# Minibinder design against RNA polymerase sigma-70 factor from Muribaculaceae

Target sequence: MQENPKESSDVQLLERVHKGDSGALGLLYIRYSARVYDLALHFSGNEKEAEDITQNVFSRLWERRELLTNICSLKAYLFRMTRNEILTLFRHRKVERGYARQQMEKEPQHAPDSSMKVTTTELVEMIDIAIERMPELRKRIFMMSRYDEMTYAEIARHLDISPRTVQYHIGKALNELRKLMDVMVLFV

Starting binder: NDALALIEFFKWLKNGALAQFIDQLKEELKKLKEDKDDDDDDDDDDEEFLKYLEEQLKQFQEYGKSFKEIFKLFLEAVKEEEEEEEKK

Modelled complex:
Amino acid sequence: MQENPKESSDVQLLERVHKGDSGALGLLYIRYSARVYDLALHFSGNEKEAEDITQNVFSRLWERRELLTNICSLKAYLFRMTRNEILTLFRHRKVERGYARQQMEKEPQHAPDSSMKVTTTELVEMIDIAIERMPELRKRIFMMSRYDEMTYAEIARHLDISPRTVQYHIGKALNELRKLMDVMVLFV
Amino acid sequence: NDALALIEFFKWLKNGALAQFIDQLKEELKKLKEDKDDDDDDDDDDEEFLKYLEEQLKQFQEYGKSFKEIFKLFLEAVKEEEEEEEKK
Repeated sequence: MQENPKESSDVQLLERVHKGDSGALGLLYIRYSARVYDLALHFSGNEKEAEDITQNVFSRLWERRELLTNICSLKAYLFRMTRNEILTLFRHRKVERGYARQQMEKEPQHAPDSSMKVTTTELVEMIDIAIERMPELRKRIFMMSRYDEMTYAEIARHLDISPRTVQYHIGKALNELRKLMDVMVLFV
Repeated sequence: NDALALIEFFKWLKNGALAQFIDQLKEELKKLKEDKDDDDDDDDDDEEFLKYLEEQLKQFQEYGKSFKEIFKLFLEAVKEEEEEEEKK
């Protein structure tokens, strides 16, 4: 028994999108655009870029609608498309700073796998990207705590900074990761 | 393999990094409360700082609950994915 008979399931809406029903795409946008936007915003730090990524994700869902034959999880498909847009954004930020460098062209992005739910590899990847994008000092402190199992006092001595500075950065890192995980869970 | 990496990260995040941060906040609160027992604090900067630390401790203890719940949801999703793959 469907618990919400007024709402079409993701599968039903995707079947309608596959058949060219743009109204069904609009309903999926209403349902999921905030989740896509929030994930994009976490990594872009810029509302306009997050809006652009969100529009690109749903535009590509529409453009590839004839390929939507075996989607097991729309949430996973959206997660993967959003991830790909985020990675594209990061590559373009490097190219934009030195646009004349054509060596910034990367291998072509391929369509995300639509047949499986989000994997642990994909979750760990996004967490690692978030850690890599931390301010350099915060990243160093977090990595020493994680991989070298150093106490705050040991980290402070090693980096010649105060233990309160170490504590500050650990607290910020924990908060940033909590926010990311709160968003990622919406795609699982 | 990949599930192990996620499990190891969450265990370290909750039981390592977060636990150390909470312990440090508790130590700071304990020291500050010992000083306040000697002093009669009304509405000065020490009382505001105590309140700030207590809120920080409460907030980060809630992070611990949140990480545990999130980790449980991630593991359930991974298990469902593995079961579906085996049925193919």

All structures and changes in binding described here were predicted by computation, not observed in experiments.

## Candidate 1: F74K/E80Q

In the binder's second helix, F74 lay against target L123, M184, V185 and V188, and E80 formed a salt bridge with target K117. Predicted binding was greatly reduced, so the starting binder remained the working design. The candidate could not be placed reliably on the target. A charge in a hydrophobic patch and the removal of an ion pair could each have contributed.

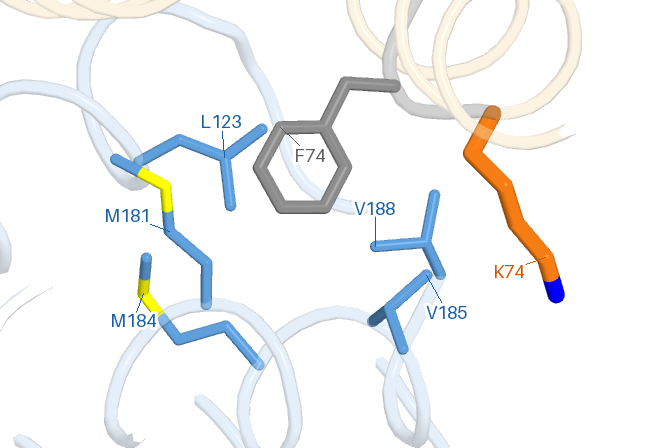
F74K, overlaid on the earlier design's pose, near target L123, M181, M184, V185 and V188, with the old side chain gray, the new one orange and target residues blue. The close-ups each come from a single predicted structure, whose polar contacts are dashed; the description keeps to bonds found in a majority of the models.

## Candidate 2: A5V

A5, in the binder's first helix, had no consistent contact with the target. The substitution left predicted binding essentially unchanged and was not kept. Valine reached target V124, while the backbone hydrogen bond from binder F21 to target Y152 disappeared. A small hydrophobic addition here apparently offered no net benefit.

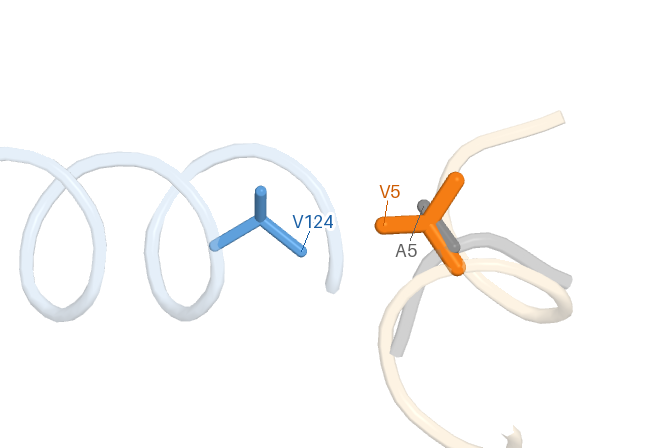
A5V beside target V124.

## Candidate 3: F21Y

F21, further along the first helix, rested against target Q167, I170, G171 and L174, and its backbone hydrogen-bonded to target Y152. Predicted binding was about the same, and phenylalanine stayed. Tyrosine kept those neighbors and touched Y152 without the backbone bond. The shared aromatic ring probably did most of the work.

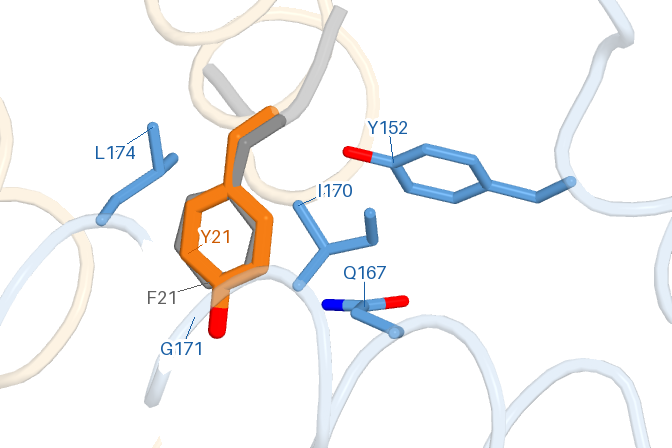
F21Y among target Y152, Q167, I170, G171 and L174.

## Candidate 4: L6E/F74L/E81I

Binder L6 contacted target T120 and V124, F74 covered the hydrophobic patch around target M184, and E81 had no regular partner. Together the substitutions sharply reduced predicted binding, and none was retained.

The binder shifted. E6 hydrogen-bonded to target T120 and T121, L74 left the patch for T120, and I81 found no lasting contact. The new polar bonds may have been poor compensation for partly burying a carboxylate and uncovering the patch.

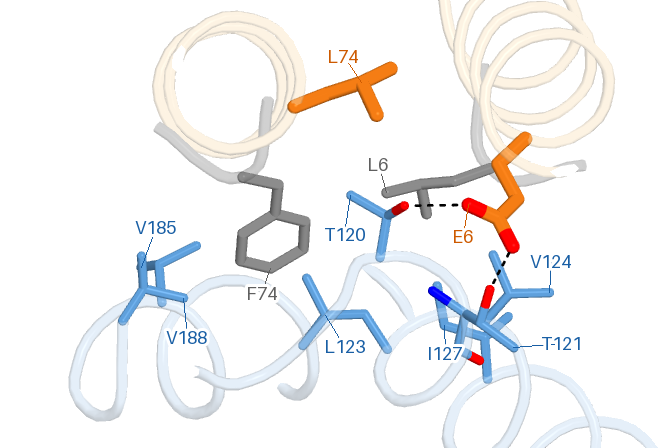
L6E and F74L with target T120, T121, L123, V124, I127, V185 and V188.

## Candidate 5: F9E/Y63L

F9, on the first helix, sat against target I127, I131, R146 and M181. Y63, on the second, lay along target N175 and R178 and hydrogen-bonded to both. Predicted binding was much reduced, and the pair was discarded. No dependable pose emerged. Glutamate would be costly to bury among F9's mostly nonpolar neighbors, though this candidate could not separate that from the loss of Y63's bonds.

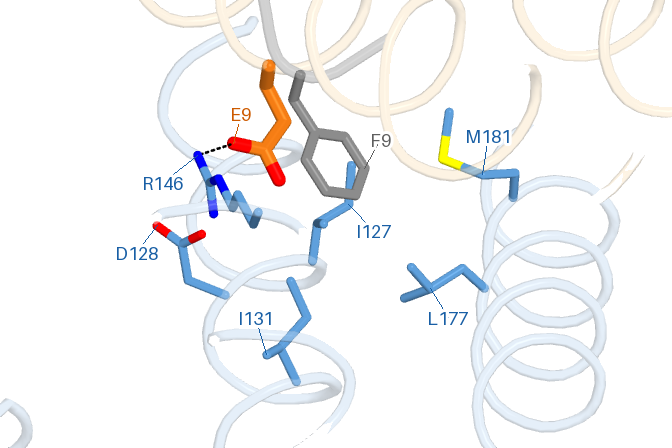
F9E near target I127, D128, I131, R146, L177 and M181.

## Candidate 6: F67Y

F67, in the second helix, touched target R178 and M181. With tyrosine, predicted binding was effectively unchanged, so the working design stood. Y67 kept R178 but lost M181, and binder F21 lost its backbone bond to target Y152. The hydroxyl seemed tolerable but gained no hydrogen-bonding partner on the target.

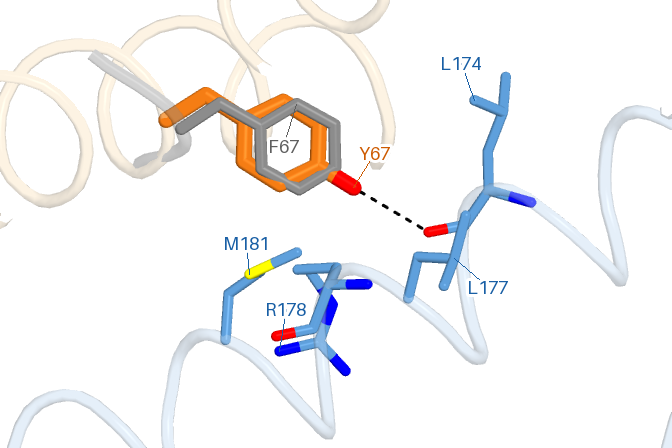
F67Y with target L174, L177, R178 and M181.

## Candidate 7: Q24N

Q24, in the first helix, contacted target Y152 and Q167. Shortening it by one methylene improved predicted binding, and this candidate became the working design. N24 touched only Y152, and binder F21's backbone bond to that residue was absent. The contacts did not explain the gain, although a shorter amide has less flexibility to lose on binding.

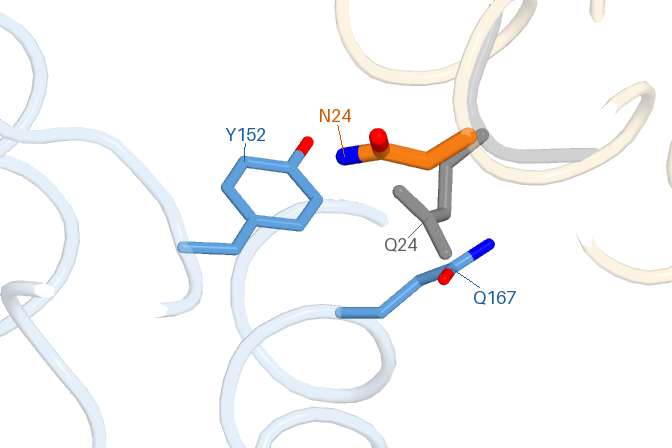
Q24N beside target Y152 and Q167.

## Candidate 8: L18F/F49Q/F60H

Binder L18 grazed target L174, F49 leaned on target R164, and F60 covered target G171 and L174. This combination greatly reduced predicted binding and was dropped.

F18 made fuller contact with L174 and Q49 stayed against R164, but H60 only brushed G171. Binder L13 also lost target L174, and F67 lost target R178. Glycine leaves a flat spot on a helix that a hydrophobic ring can cover, so the more polar histidine was a plausible cause, though it was not tested alone.

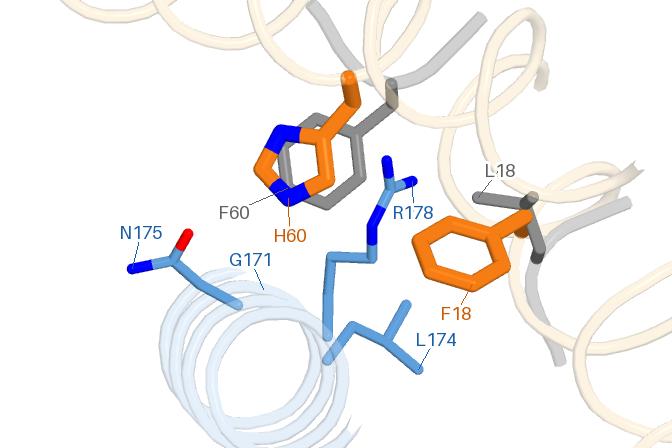
F60H and L18F with target G171, L174, N175 and R178.

## Candidate 9: A3P/K14I/I70A

In the first helix, A3 was just within reach of target T120, and K14 had no steady partner. In the second, I70 contacted target M181 and D182. Predicted binding was improved, and all three substitutions entered the working design.

P3 and I14 added no contacts, and A70 kept only M181. Binder Y63 and F67 now reached target L174, and F67 also met target L177, while binder D2 lost target T121 and L13 lost L174. A smaller residue at 70 may have let the second helix settle closer, and proline is often tolerated at the start of a helix. No single substitution could be credited.

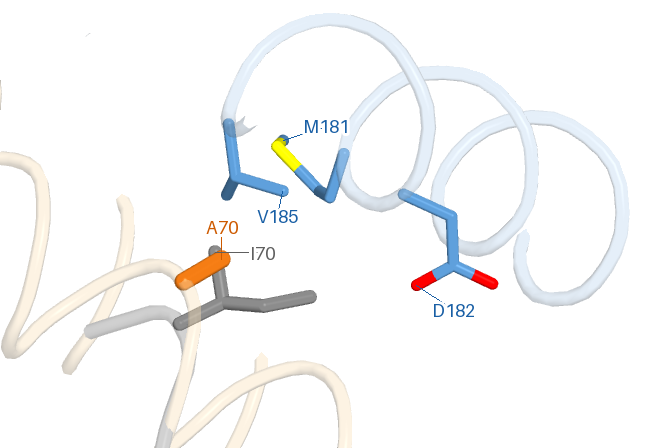
I70A with target M181, D182 and V185.

## Candidate 10: F21H/N24S/E80K

Binder F21 lay against target Q167, G171 and L174, N24 touched target Y152, and E80 paired with target K117. A large reduction in predicted binding followed, and the working design was kept.

H21 hydrogen-bonded to Y152 and S24 to Q167, but K80 put a positive charge close to K117. That repulsion, or the more polar ring at 21, may have outweighed the new bonds.

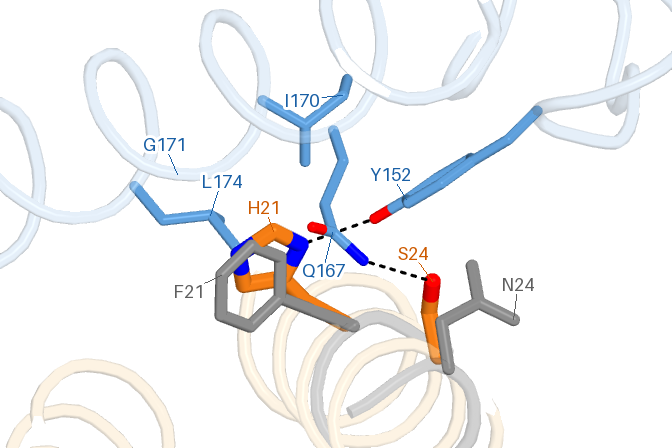
F21H and N24S among target Y152, Q167, I170, G171 and L174.

## Candidate 11: L6E/L25N/E28R

Along the first helix, L6 contacted target T120, L123 and V124, L25 skimmed target Q167, and E28 formed a salt bridge with target R164. Predicted binding was strongly reduced, and the substitutions were set aside. The binder's position was too uncertain to assign contacts. Likely liabilities were a carboxylate at the nonpolar site of L6, as in candidate 4, and an arginine facing R164.

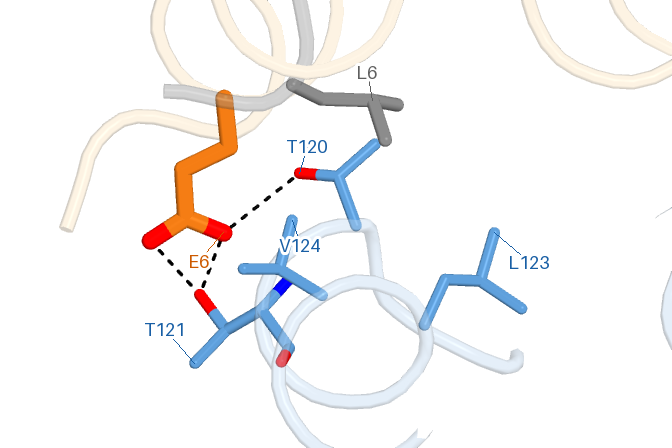
L6E near target T120, T121, L123 and V124.

## Candidate 12: D2S/F9Y

At this stage binder D2 made only glancing contact with target T120, and F9 rested on target I127. The pair left predicted binding roughly unchanged and was not adopted.

The pose moved. S2 had no persistent contact, while Y9 touched and hydrogen-bonded to target Y147. Binder I7 and F10 gained target V124, but F10 lost target M181 and binder W12 lost target F142. The gains and losses appeared to cancel.

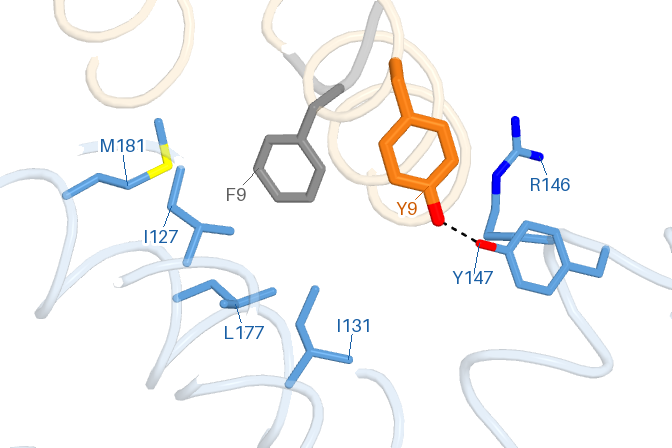
F9Y with target I127, I131, R146, Y147, L177 and M181.

## Candidate 13: F10A/S66A

Binder F10 touched target M181, and S66 touched target R178. Predicted binding was about unchanged by the two alanines, and neither was carried forward. A66 still met R178. A10 lost contact with the target, but binder F71 picked up M181, which may explain why removing a large ring cost so little.

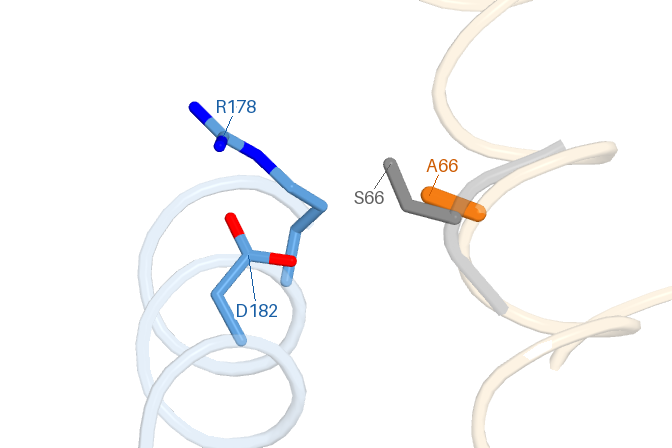
S66A beside target R178 and D182.

## Candidate 14: Y63L/A77I

In the second helix, Y63 contacted target L174, N175 and R178 and hydrogen-bonded to N175, while A77 only just reached target V188. These substitutions improved predicted binding, giving a new working design.

L63 kept the same neighbors without the hydrogen bond, and I77 filled space against target T119 and V188. Binder D2 regained its bond to target T121, and the backbone of binder A17 bonded to target Y152. Wider hydrophobic coverage was a reasonable explanation, though neither substitution was isolated. Leucine's acceptability here also pointed to F9E as the likelier problem in candidate 5.

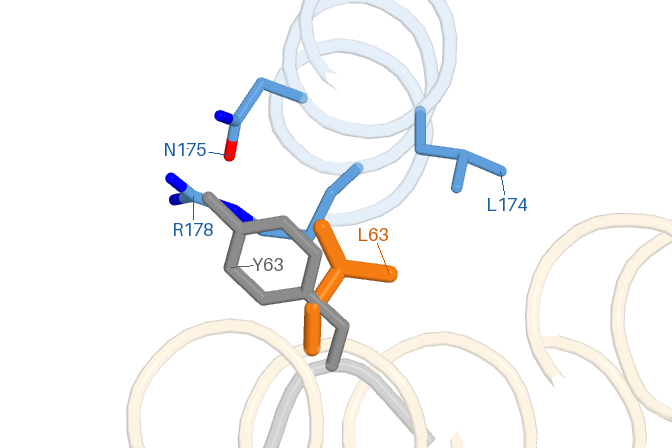
Y63L with target L174, N175 and R178.

## Candidate 15: D2A

D2, at the binder's N-terminal end, touched and hydrogen-bonded to target T121. Predicted binding was largely unchanged with alanine, so aspartate remained. A2 contacted target T120 and T121, and binder Q20 lost target T151. The hydrogen bond seemed dispensable, perhaps because water competes well at the edge of an interface.

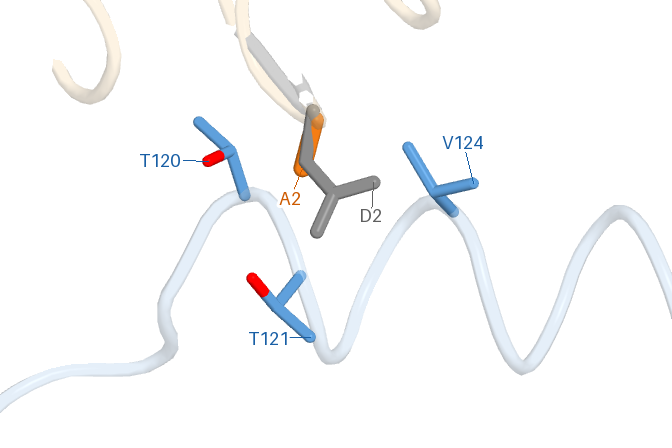
D2A near target T120, T121 and V124.

## Candidate 16: D2Y/F74Y

Binder D2 was bonded to target T121, and F74 nestled among target L123, M181, M184, V185 and V188. The two tyrosines greatly reduced predicted binding and were rejected.

Y2 only grazed target T120, T121 and V124, and Y74 retained just a faint contact with M184. Binder A17 and Q20 also lost their hydrogen bonds to target Y152. The hydroxyl at 74 may have suited the hydrophobic patch poorly, but added bulk at 2 could not be excluded.

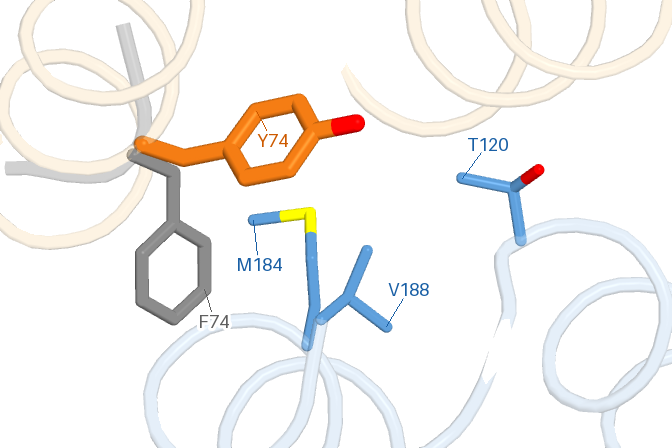
F74Y with target T120, M184 and V188, with the old binder overlaid on the new pose.

## Final design and what the target favored

Candidate 14 was the best overall, carrying A3P/K14I/Q24N/Y63L/I70A/A77I. Its predicted binding was greatly improved over the start, and its interface was modelled with confidence.

Final sequence: NDPLALIEFFKWLINGALAQFIDNLKEELKKLKEDKDDDDDDDDDDEEFLKYLEEQLKQFQELGKSFKEAFKLFLEIVKEEEEEEEKK

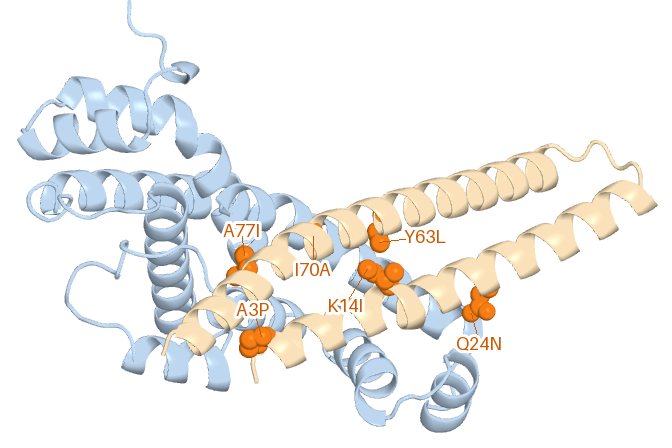
The final complex, with the target pale blue, the binder pale orange and side chains that differ from the start as orange spheres.

The predictions favored broad hydrophobic coverage from both binder helices. On the first, L6 met target V124, F9 and W12 met target F142, and F21 lay over target G171 and L174. On the second, F60, L63 and F67 gathered around L174, while L73, F74 and I77 covered the region around target V188. Positions 9, 21 and 67 accepted either phenylalanine or tyrosine. Every candidate that replaced F74, even with leucine or tyrosine, had greatly reduced predicted binding, although each carried other substitutions.

The favored design also had a short amide at 24, a small residue at 70, and glutamates at 28 and 80 opposite target R164 and K117. Positions 2, 5, 10 and 66 tolerated small side chains. Extra hydrogen bonds were no guarantee of improved predicted binding. On the evidence of combined substitutions, the changes to avoid were charges at 6, 9 or 74, histidine at 21 or 60, and positive residues facing target K117 or R164.